The surface this binder covers on the ribonuclease VapC, from unclassified Betaproteobacteria, takes in the protein's N-terminal tail, its first helix and a neighboring patch of mixed charged and nonpolar residues. The binder is a 91-residue miniprotein with four helices.

Target sequence: MPISPRTLAATCASASVPGAIVDSGALVAWFNRRDRHHARVRAYLDGFRGELVTTWPVLVETVHLLPTRLGVAFLQWVNAGGVTIHEMPPDSIATIATLVAKYADNAMDVTDASLLWLADRSGVSDMITIDDAHFAAYRTPGGKALRNLI

Starting binder: SEREREIAEYLYNLSADELREFFKEFLEIVKADVEREAKSKEDAVKMYQHIAMAAQRIVRMVDRLEGPPDSHKRIGDNLIDALYRLVDEAR

Here is the predicted structure of the unmutated complex.
């Protein structure tokens, strides 16, 4: 079929979109076989058929927490499309500030806030985290909870 | 997907003016389809979010082909901004 604006609209409407948001703890555990959560995360993610999405703060934190060799391998995997890094425009900063202030008692950091922003922006509410209790208290700006898949 | 890659290659080969017109028409179709098919404000938001995520993936495929022309990158960024404005307006 010839490609037209209708073709793009139909393709986008029927497309598979990301099935889960992934945090840094899960990514570290997946890439580092010595991580105490490696077996748990690997067991789930090796069979995961959906697309993963995350944010630049998660990418930075994951690299920071991995030994250099594994951090390089992780970056190569991201560049090859292993996870999609959702762009954060400058106007996201106001939302980040509001979330960090709202959840100050939970010691929410910018990385956590970026994932709540992403869930709100994208509509993706399924999450992959090793720290279910940490995220259970959080709500997106639109008031939605995140559901941990592991 | 193979289909998404095929579309990205097609868009890459359009001129800047052709790409602007293509995306203008695409946005008109998306608005019309969502307004016709959405069952609620919440459903419209979800439909726009879904479309924005898929469109962004395709636009980024275009950006990666032989390093993006500056005009194509800007035009693609404007489309993504417009889709997320539709999300916000539907809320």
């Amino acid at each position: 079929m010839p490609i037209s604006p209708r073709t793009l609209a139909a393709t986008c409407a029927s497309a598979s979109v990301p099935g889960a948001i992934v945090d840094s703890g899960a990514l570290v555990a997946w890439f580092n076989r010595r991580d105490r959560h490696h077996a748990r995360v690997r067991a789930y993610l090796d069979g995961f058929r959906g697309e993963l999405v995350t944010t630049w703060p998660v990418l930075v934190e994951t690299v920071h927490l991995l030994p250099t060799r594994l951090g390089v391998a992780f970056l190569q995997w991201v560049n090859a499309g292993g996870v999609t890094i959702h762009e954060m425009p400058p106007d996201s900063i106001a939302t980040i500030a509001t979330l960090v202030a709202k959840y100050a008692d939970n010691a929410m950091d910018v990385t956590d806030a970026s994932l709540l922003w992403l869930a709100d922006r994208s509509g993706v509410s399924d999450m992959i985290t090793i720290d279910d209790a940490h995220f259970a208290a959080y709500r997106t700006p639109g008031g939605k909870a995140l559901r941990n898949l592991i | 997907s193979e289909r998404e890659r095929e579309i990205a290659e097609y868009l890459y080969n359009l001129s800047a003016d052709e790409l602007r017109e293509f995306f203008k028409e695409f946005l008109e179709i998306v608005k019309a389809d969502v307004e016709r098919e959405a069952k609620s404000k919440e459903d419209a938001v979800k439909m726009y979010q879904h479309i924005a995520m898929a469109a962004q993936r395709i636009v980024r495929m275009v950006d990666r082909l032989e390093g993006p022309p500056d005009s194509h990158k800007r035009i693609g960024d404007n489309l993504i901004d417009a889709l997320y404005r539709l999300v916000d307006e539907a809320r």

Every structure and every effect on binding described here is a computer prediction, not a measurement. Mutations are always in the binder, and each round is built on and compared with the best design so far.

## Round 1

Q: Binder Glu6 rests against target Ile3, and binder Arg60 forms a salt bridge with target Glu87. What does E6M+R60Q do?

A: The calculation is indifferent, so the starting design stays. Met6 makes no lasting contact, and Gln60 only grazes target Thr84 and Ile85. Neither original contact seems essential, perhaps because water competes for exposed charges.

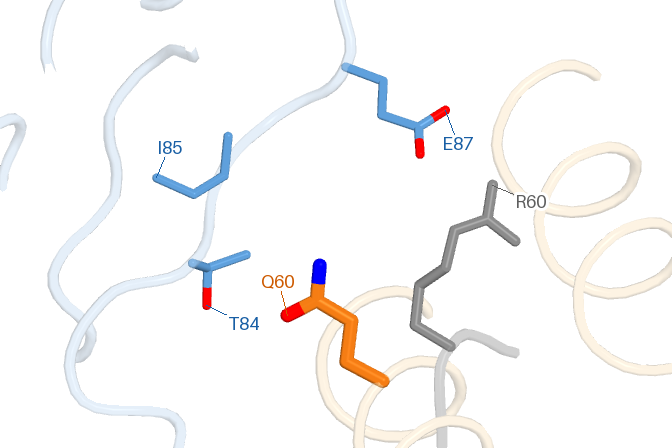
R60Q is shown near target Thr84, Ile85 and Glu87, with the old side chain gray, the new one orange and the target's residues blue. In every panel, a dashed line is a polar contact in that particular model; the text follows the consensus of the predictions, so the two can differ.

## Round 2

Q: Binder Tyr10 also lies against target Ile3. How does Y10L+R60Y fare, given that it too removes the salt bridge to target Glu87?

A: It is neither favored nor disfavored, and is not kept. Leu10 still covers Ile3. Tyr60 meets target Thr84 and hydrogen-bonds to the Glu87 backbone, while binder Gln56 gains a hydrogen bond to target His86. The new contacts may simply offset the old.

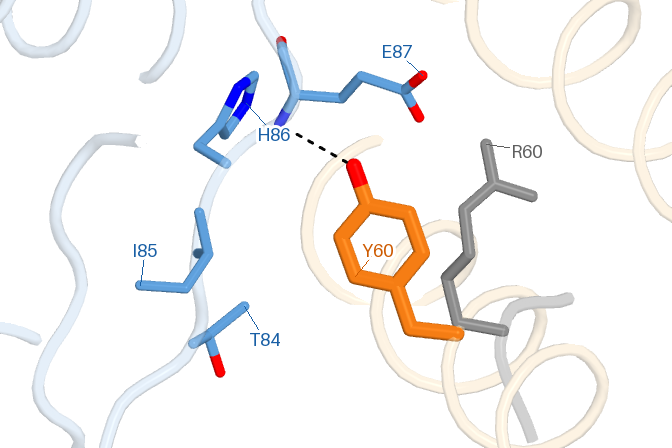
R60Y is shown with target Thr84, Ile85, His86 and Glu87.

## Round 3

Q: Binder Ile7 nestles among target Ile3, Leu8 and Thr11, and binder Arg91 makes a salt bridge and a backbone hydrogen bond with target Asp120. What follows from I7N+R91V?

A: The pair is disfavored by the calculation and dropped. Asn7 reaches only Ile3, and Val91 has no stable partner. A polar amide probably suits this largely nonpolar patch poorly, although the loss at Asp120 cannot be judged separately here.

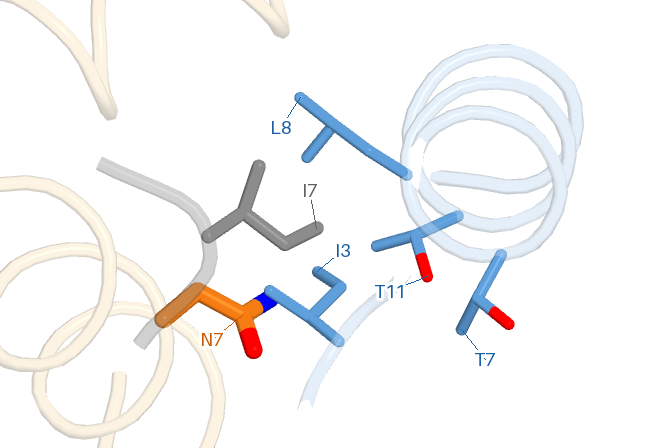
I7N is shown with target Ile3, Thr7, Leu8 and Thr11.

## Round 4

Q: Binder Arg3 skims target Thr7 and Thr11. Binder Gln49 hydrogen-bonds to the backbone of target Asp120 and touches target Ser122. What is the effect of R3E+Q49S?

A: The calculation disfavors it. Glu3 gains a hydrogen bond to Thr11, but Ser49 keeps only the Ser122 contact, and binder Met53 leaves target His86. Serine is probably too short to reach the backbone that glutamine holds.

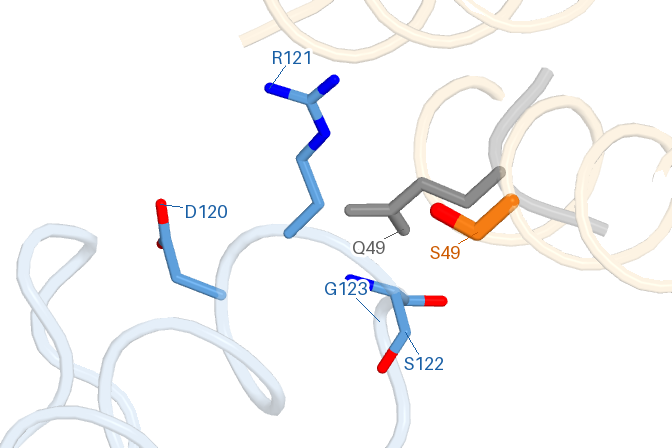
Q49S appears beside target Asp120, Arg121, Ser122 and Gly123.

## Round 5

Q: Binder Phe22 spreads over target Ile3, Ser4, Pro5 and Leu8, and binder Ile58 also meets Leu8. What happens with F22V+I58A?

A: The result is about level, and the starting design stands. Val22 just brushes Pro5, Ala58 makes no regular contact, and binder Phe23 loses Leu8. The contacts do not explain why shedding so much packing is tolerated.

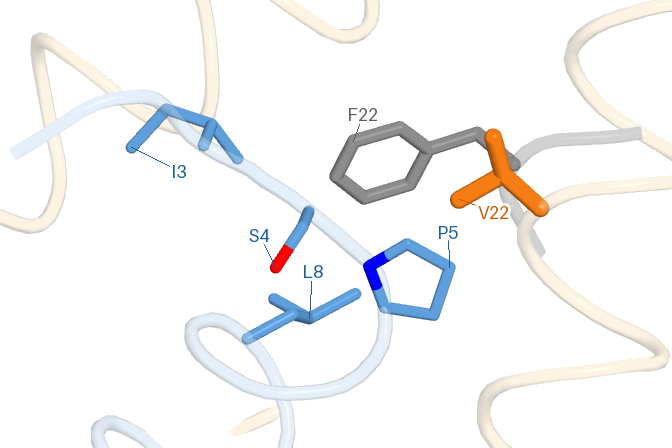
F22V is shown with target Ile3, Ser4, Pro5 and Leu8.

## Round 6

Q: Binder Gln56 lightly touches target His86 and Glu87, while binder Tyr84 hydrogen-bonds to His86 and leans on target Arg121. How does Q56N+Y84K compare?

A: It is disfavored by the calculation. Asn56 loses touch, Lys84 only grazes target Gly81, and binder Gln49 lets go of target Asp120 and Ser122. Replacing a ring with a positive charge near Arg121 plausibly unsettles this region, though the shorter Asn56 may contribute.

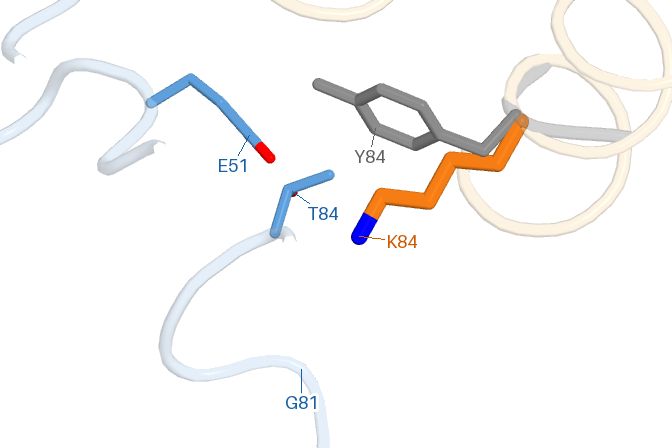
Y84K is shown with target Glu51, Gly81 and Thr84, with the old binder superimposed on the new pose.

## Round 7

Q: Binder Glu4 has glancing contact with target Thr11 and Ala15, and binder Arg60 pairs with target Glu87. Where does E4Q+R60N leave the design?

A: About where it stands, so neither mutation is kept. Gln4 grazes the same residues, and Asn60 has no consistent partner. The Glu87 salt bridge again appears dispensable.

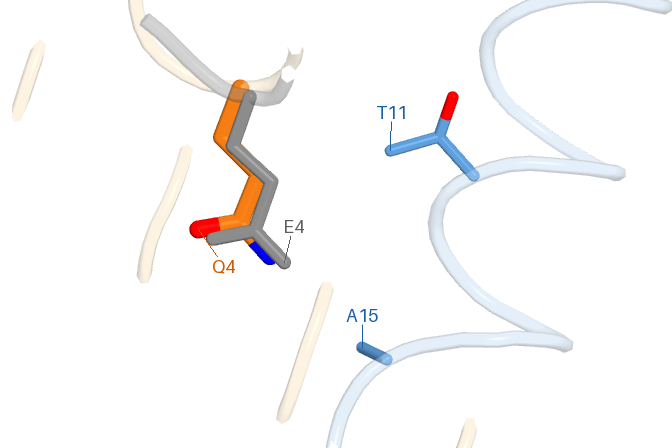
E4Q is shown near target Thr11 and Ala15.

## Round 8

Q: Binder Ala54 sits against target Cys12, and binder Tyr84 engages target His86 and Arg121. What comes of A54F+Y84Q?

A: The calculation strongly disfavors it. Phe54 contacts target Cys12, Ala15 and Val17, and Gln84 hydrogen-bonds to Arg121 but not His86. Binder Arg57 loses its hydrogen bond to the backbone of target Ser16. The bulky ring may crowd a close-fitting spot, compounding the loss of Tyr84, but neither effect is isolated.

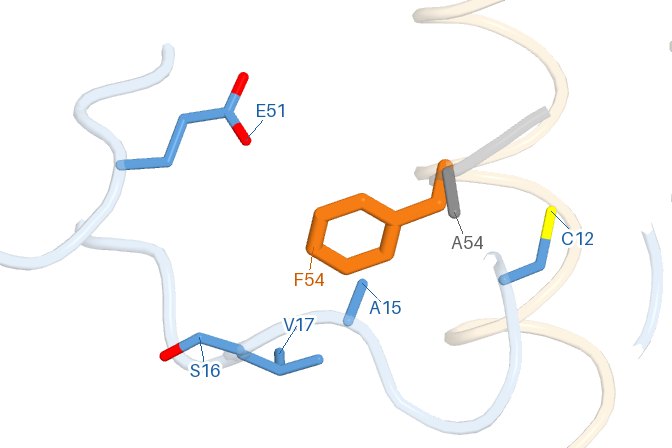
A54F appears with target Cys12, Ala15, Ser16, Val17 and Glu51.

## Round 9

Q: Binder Glu25 touches target Pro5. Binder Arg57 bonds to the target's Ser16 backbone and forms a salt bridge with its Glu51. What does E25M+R57H change?

A: The calculation has no real preference, and the pair is set aside. Met25 keeps Pro5, His57 scarcely reaches Glu51, and binder Met53 loses target Pro18 and His86. The polar links of Arg57 seem to matter little here.

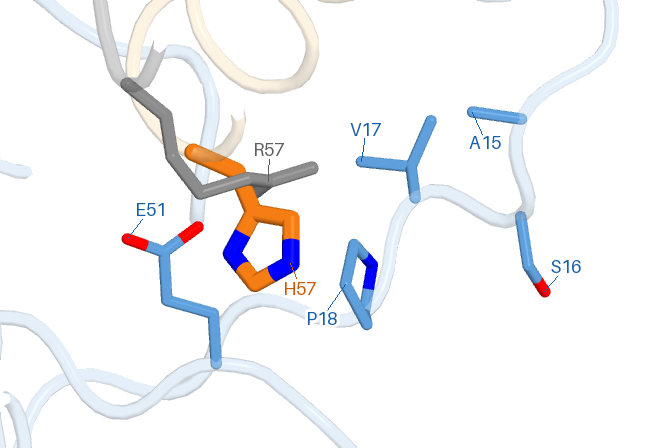
R57H is shown with target Ala15, Ser16, Val17, Pro18 and Glu51.

## Round 10

Q: Binder Phe26 lies across target Leu8, Ala9 and Cys12, and binder Arg57 holds target Ser16 and Glu51. How is F26Y+R57L judged?

A: It is disfavored. Tyr26 touches the same residues, while Leu57 only skims the arginine's partners. Since round 9 tolerates losing Arg57, the likelier cause is a tyrosine hydroxyl left unsatisfied in nonpolar surroundings, though Leu57 cannot be excluded.

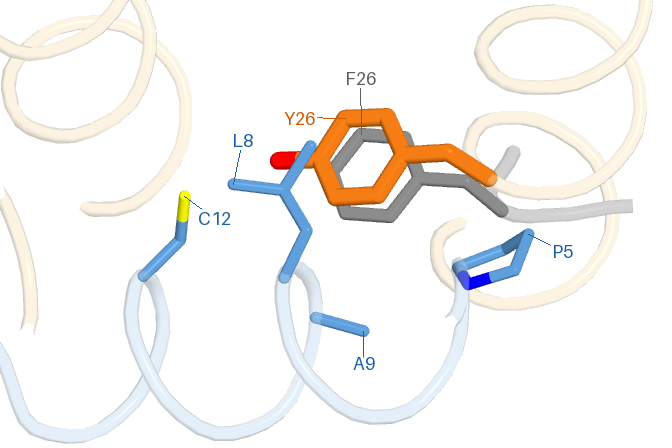
F26Y is shown with target Pro5, Leu8, Ala9 and Cys12.

## Round 11

Q: Binder Glu42 just reaches target Lys144, and binder Gln49 contacts target Asp120 and Ser122. What about E42T+Q49Y?

A: The calculation disfavors this pair, leaving the starting design in place. Neither new residue holds a contact, and binder Met53 loses target His86 and Ser122. Together with round 4, this suggests that position 49 suits glutamine's length and flexible amide, although both rounds carry a second mutation.

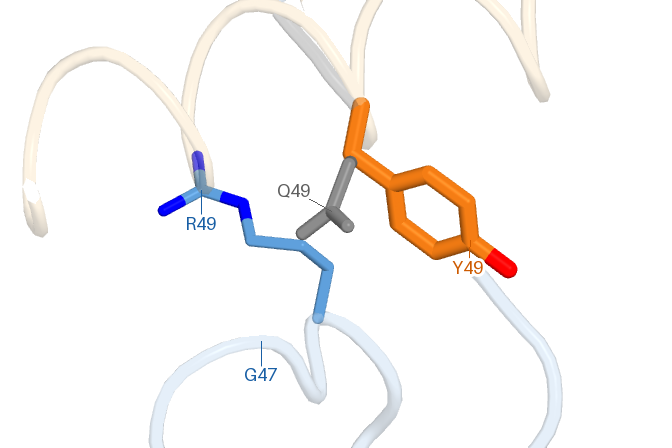
Q49Y is shown with target Gly47 and Arg49, with the old binder superimposed on the new pose.

## Round 12

Q: Binder Arg3 brushes target Thr7 and Thr11, and binder Phe22 covers target Ile3, Ser4, Pro5 and Leu8. What is the result of R3M+F22Y?

A: It is favored by the calculation and becomes the best design so far. Tyr22 keeps the ring's contacts and adds hydrogen bonds to the Ile3 and Ser4 backbone, while Met3 settles against Thr11. Here a hydroxyl finds partners, and it may pin down the target's tail. Met3 could share the credit.

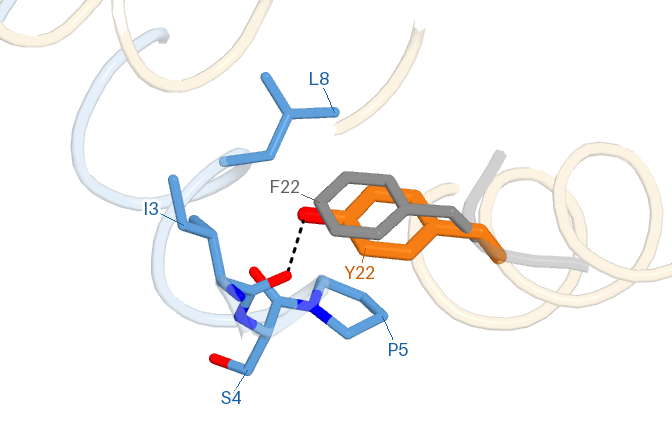
F22Y is shown with target Ile3, Ser4, Pro5 and Leu8.

## Round 13

Q: Binder Met53 sits among target Pro18, His86 and Ser122, and binder Gln56 grazes target His86 and Glu87. How does M53F+Q56E fare?

A: The calculation favors it, and both mutations are carried forward. Phe53 keeps methionine's partners and also reaches target Leu118. Glu56 hydrogen-bonds to His86 and forms a salt bridge with target Arg121. Fuller packing and a complementary charge probably outweigh the losses elsewhere, which include the contact between binder Met3 and target Thr11.

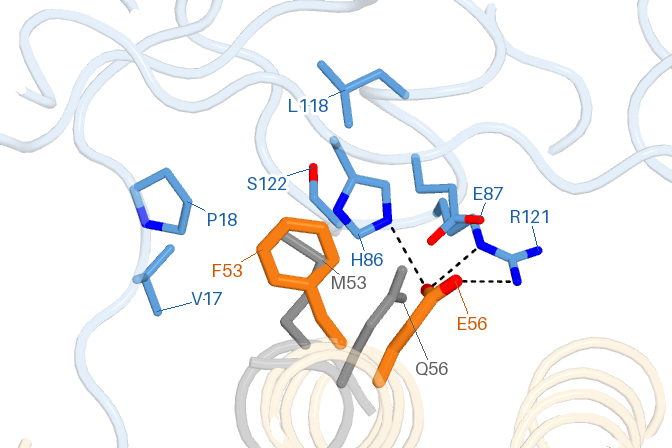
M53F+Q56E is shown with target Pro18, His86, Leu118, Arg121 and Ser122.

## Round 14

Q: Binder Ile58 now only skims target Leu8, Thr11 and Cys12, while binder Arg91 pairs with target Asp120 and touches target Gly142. What does I58E+R91D do?

A: It comes out about even and is not adopted. Glu58 brushes Leu8, and Asp91 makes no lasting contact. Both positions look peripheral, which points to I7N as the likelier cause of the result in round 3.

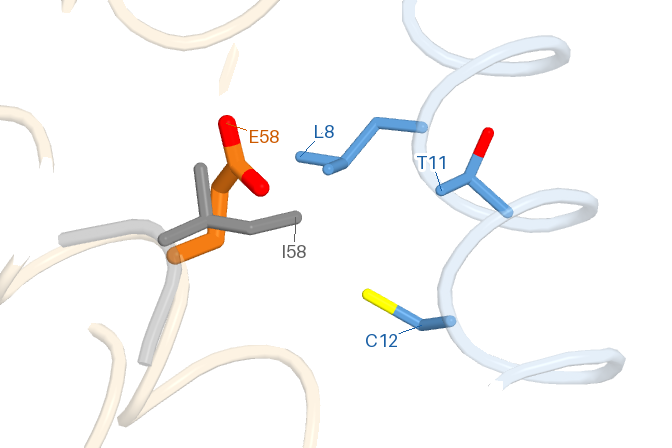
I58E appears near target Leu8, Thr11 and Cys12.

## Round 15

Q: Binder Phe53 contacts target Pro18, His86, Leu118 and Ser122, and binder Arg60 now lightly touches target Glu87. What follows from F53H+R60V?

A: The pair is strongly disfavored by the calculation. His53 keeps Pro18 and Ser122 and hydrogen-bonds to His86, but loses Leu118. Val60 still grazes Glu87. Because position 60 tolerates other replacements, the smaller, more polar ring at 53 is the probable cause.

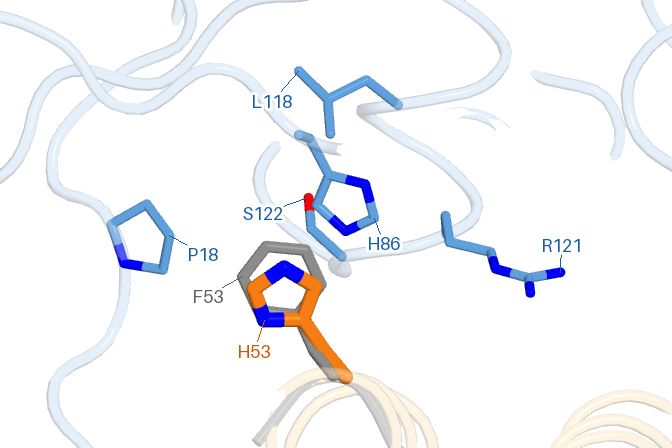
F53H is shown with target Pro18, His86, Leu118, Arg121 and Ser122.

## Round 16

Q: Neither Ala8, in the binder's first helix, nor Pro68, in one of its loops, has a regular contact with the target. How does A8V+P68V compare?

A: Favored by the calculation, it becomes the best design so far. Neither valine engages the target, although binder Arg60 settles onto target Glu87 again. The contacts offer little explanation, and an indirect effect through the binder's own fold is only a possibility.

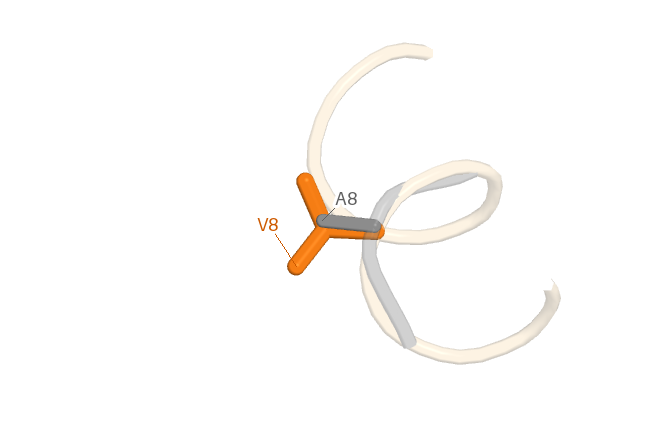
A8V is shown with no target residue near enough to draw.

## Round 17

Q: Binder Phe26 covers target Leu8, Ala9 and Cys12, and binder Arg57 pairs with target Glu51. What is the effect of F26W+R57H?

A: The calculation disfavors it, so it is dropped. Trp26 adds a contact with target Pro5, His57 loses Glu51, and binder Glu56 no longer lies against target His86. As R57H is tolerated in round 9, albeit in an earlier design, tryptophan may be too large for this site.

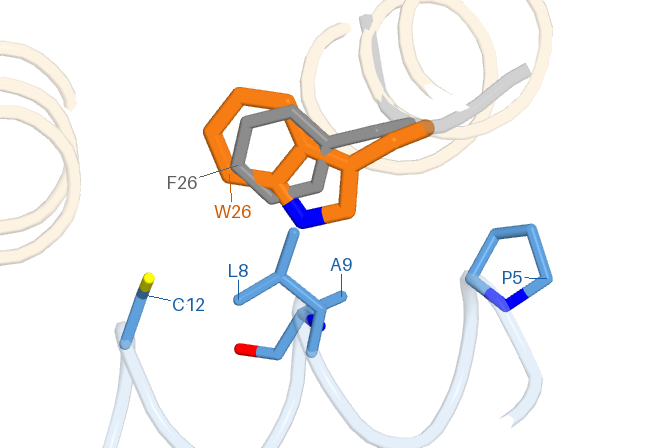
F26W is shown with target Pro5, Leu8, Ala9 and Cys12.

## What this target wants

The best design overall comes from round 16 and carries R3M+A8V+F22Y+M53F+Q56E+P68V. The calculation strongly favors it over the start and predicts its interface with confidence.

Final binder: SEMEREIVEYLYNLSADELREYFKEFLEIVKADVEREAKSKEDAVKMYQHIAFAAERIVRMVDRLEGVPDSHKRIGDNLIDALYRLVDEAR

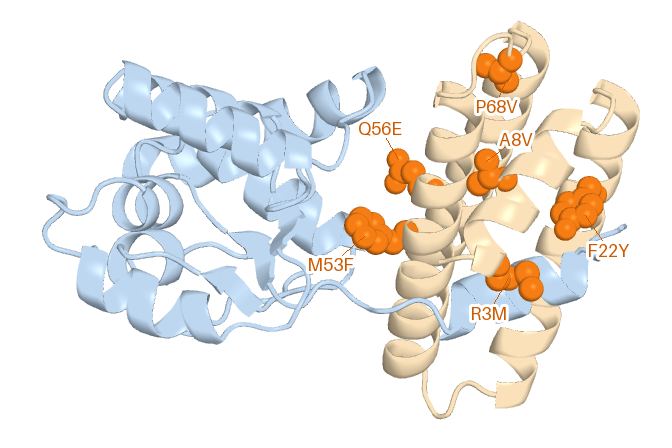
The final complex is shown with the target pale blue, the binder pale orange and the side chains that differ from the start as orange spheres.

The predictions favor a binder that grips two regions, though paired mutations make each position's role an inference. Against the target's tail and first helix, they favor nonpolar Ile7 and Phe26, a Tyr22 that can hydrogen-bond to backbone, and probably a small residue at binder position 54. Against target Pro18, His86 and the stretch from Leu118 to Ser122, they favor a binder with a hydrophobic ring at 53, an acid at 56 facing target Arg121, glutamine at 49 and tyrosine at 84.

Binder positions 58, 60 and 91 appear permissive, and the outlying salt bridges seem to add little to predicted binding. The changes to avoid are those seen in disfavored designs: polar replacements at 7 or 53, a hydroxyl or larger ring at 26, bulk at 54, and the loss of Gln49 or Tyr84.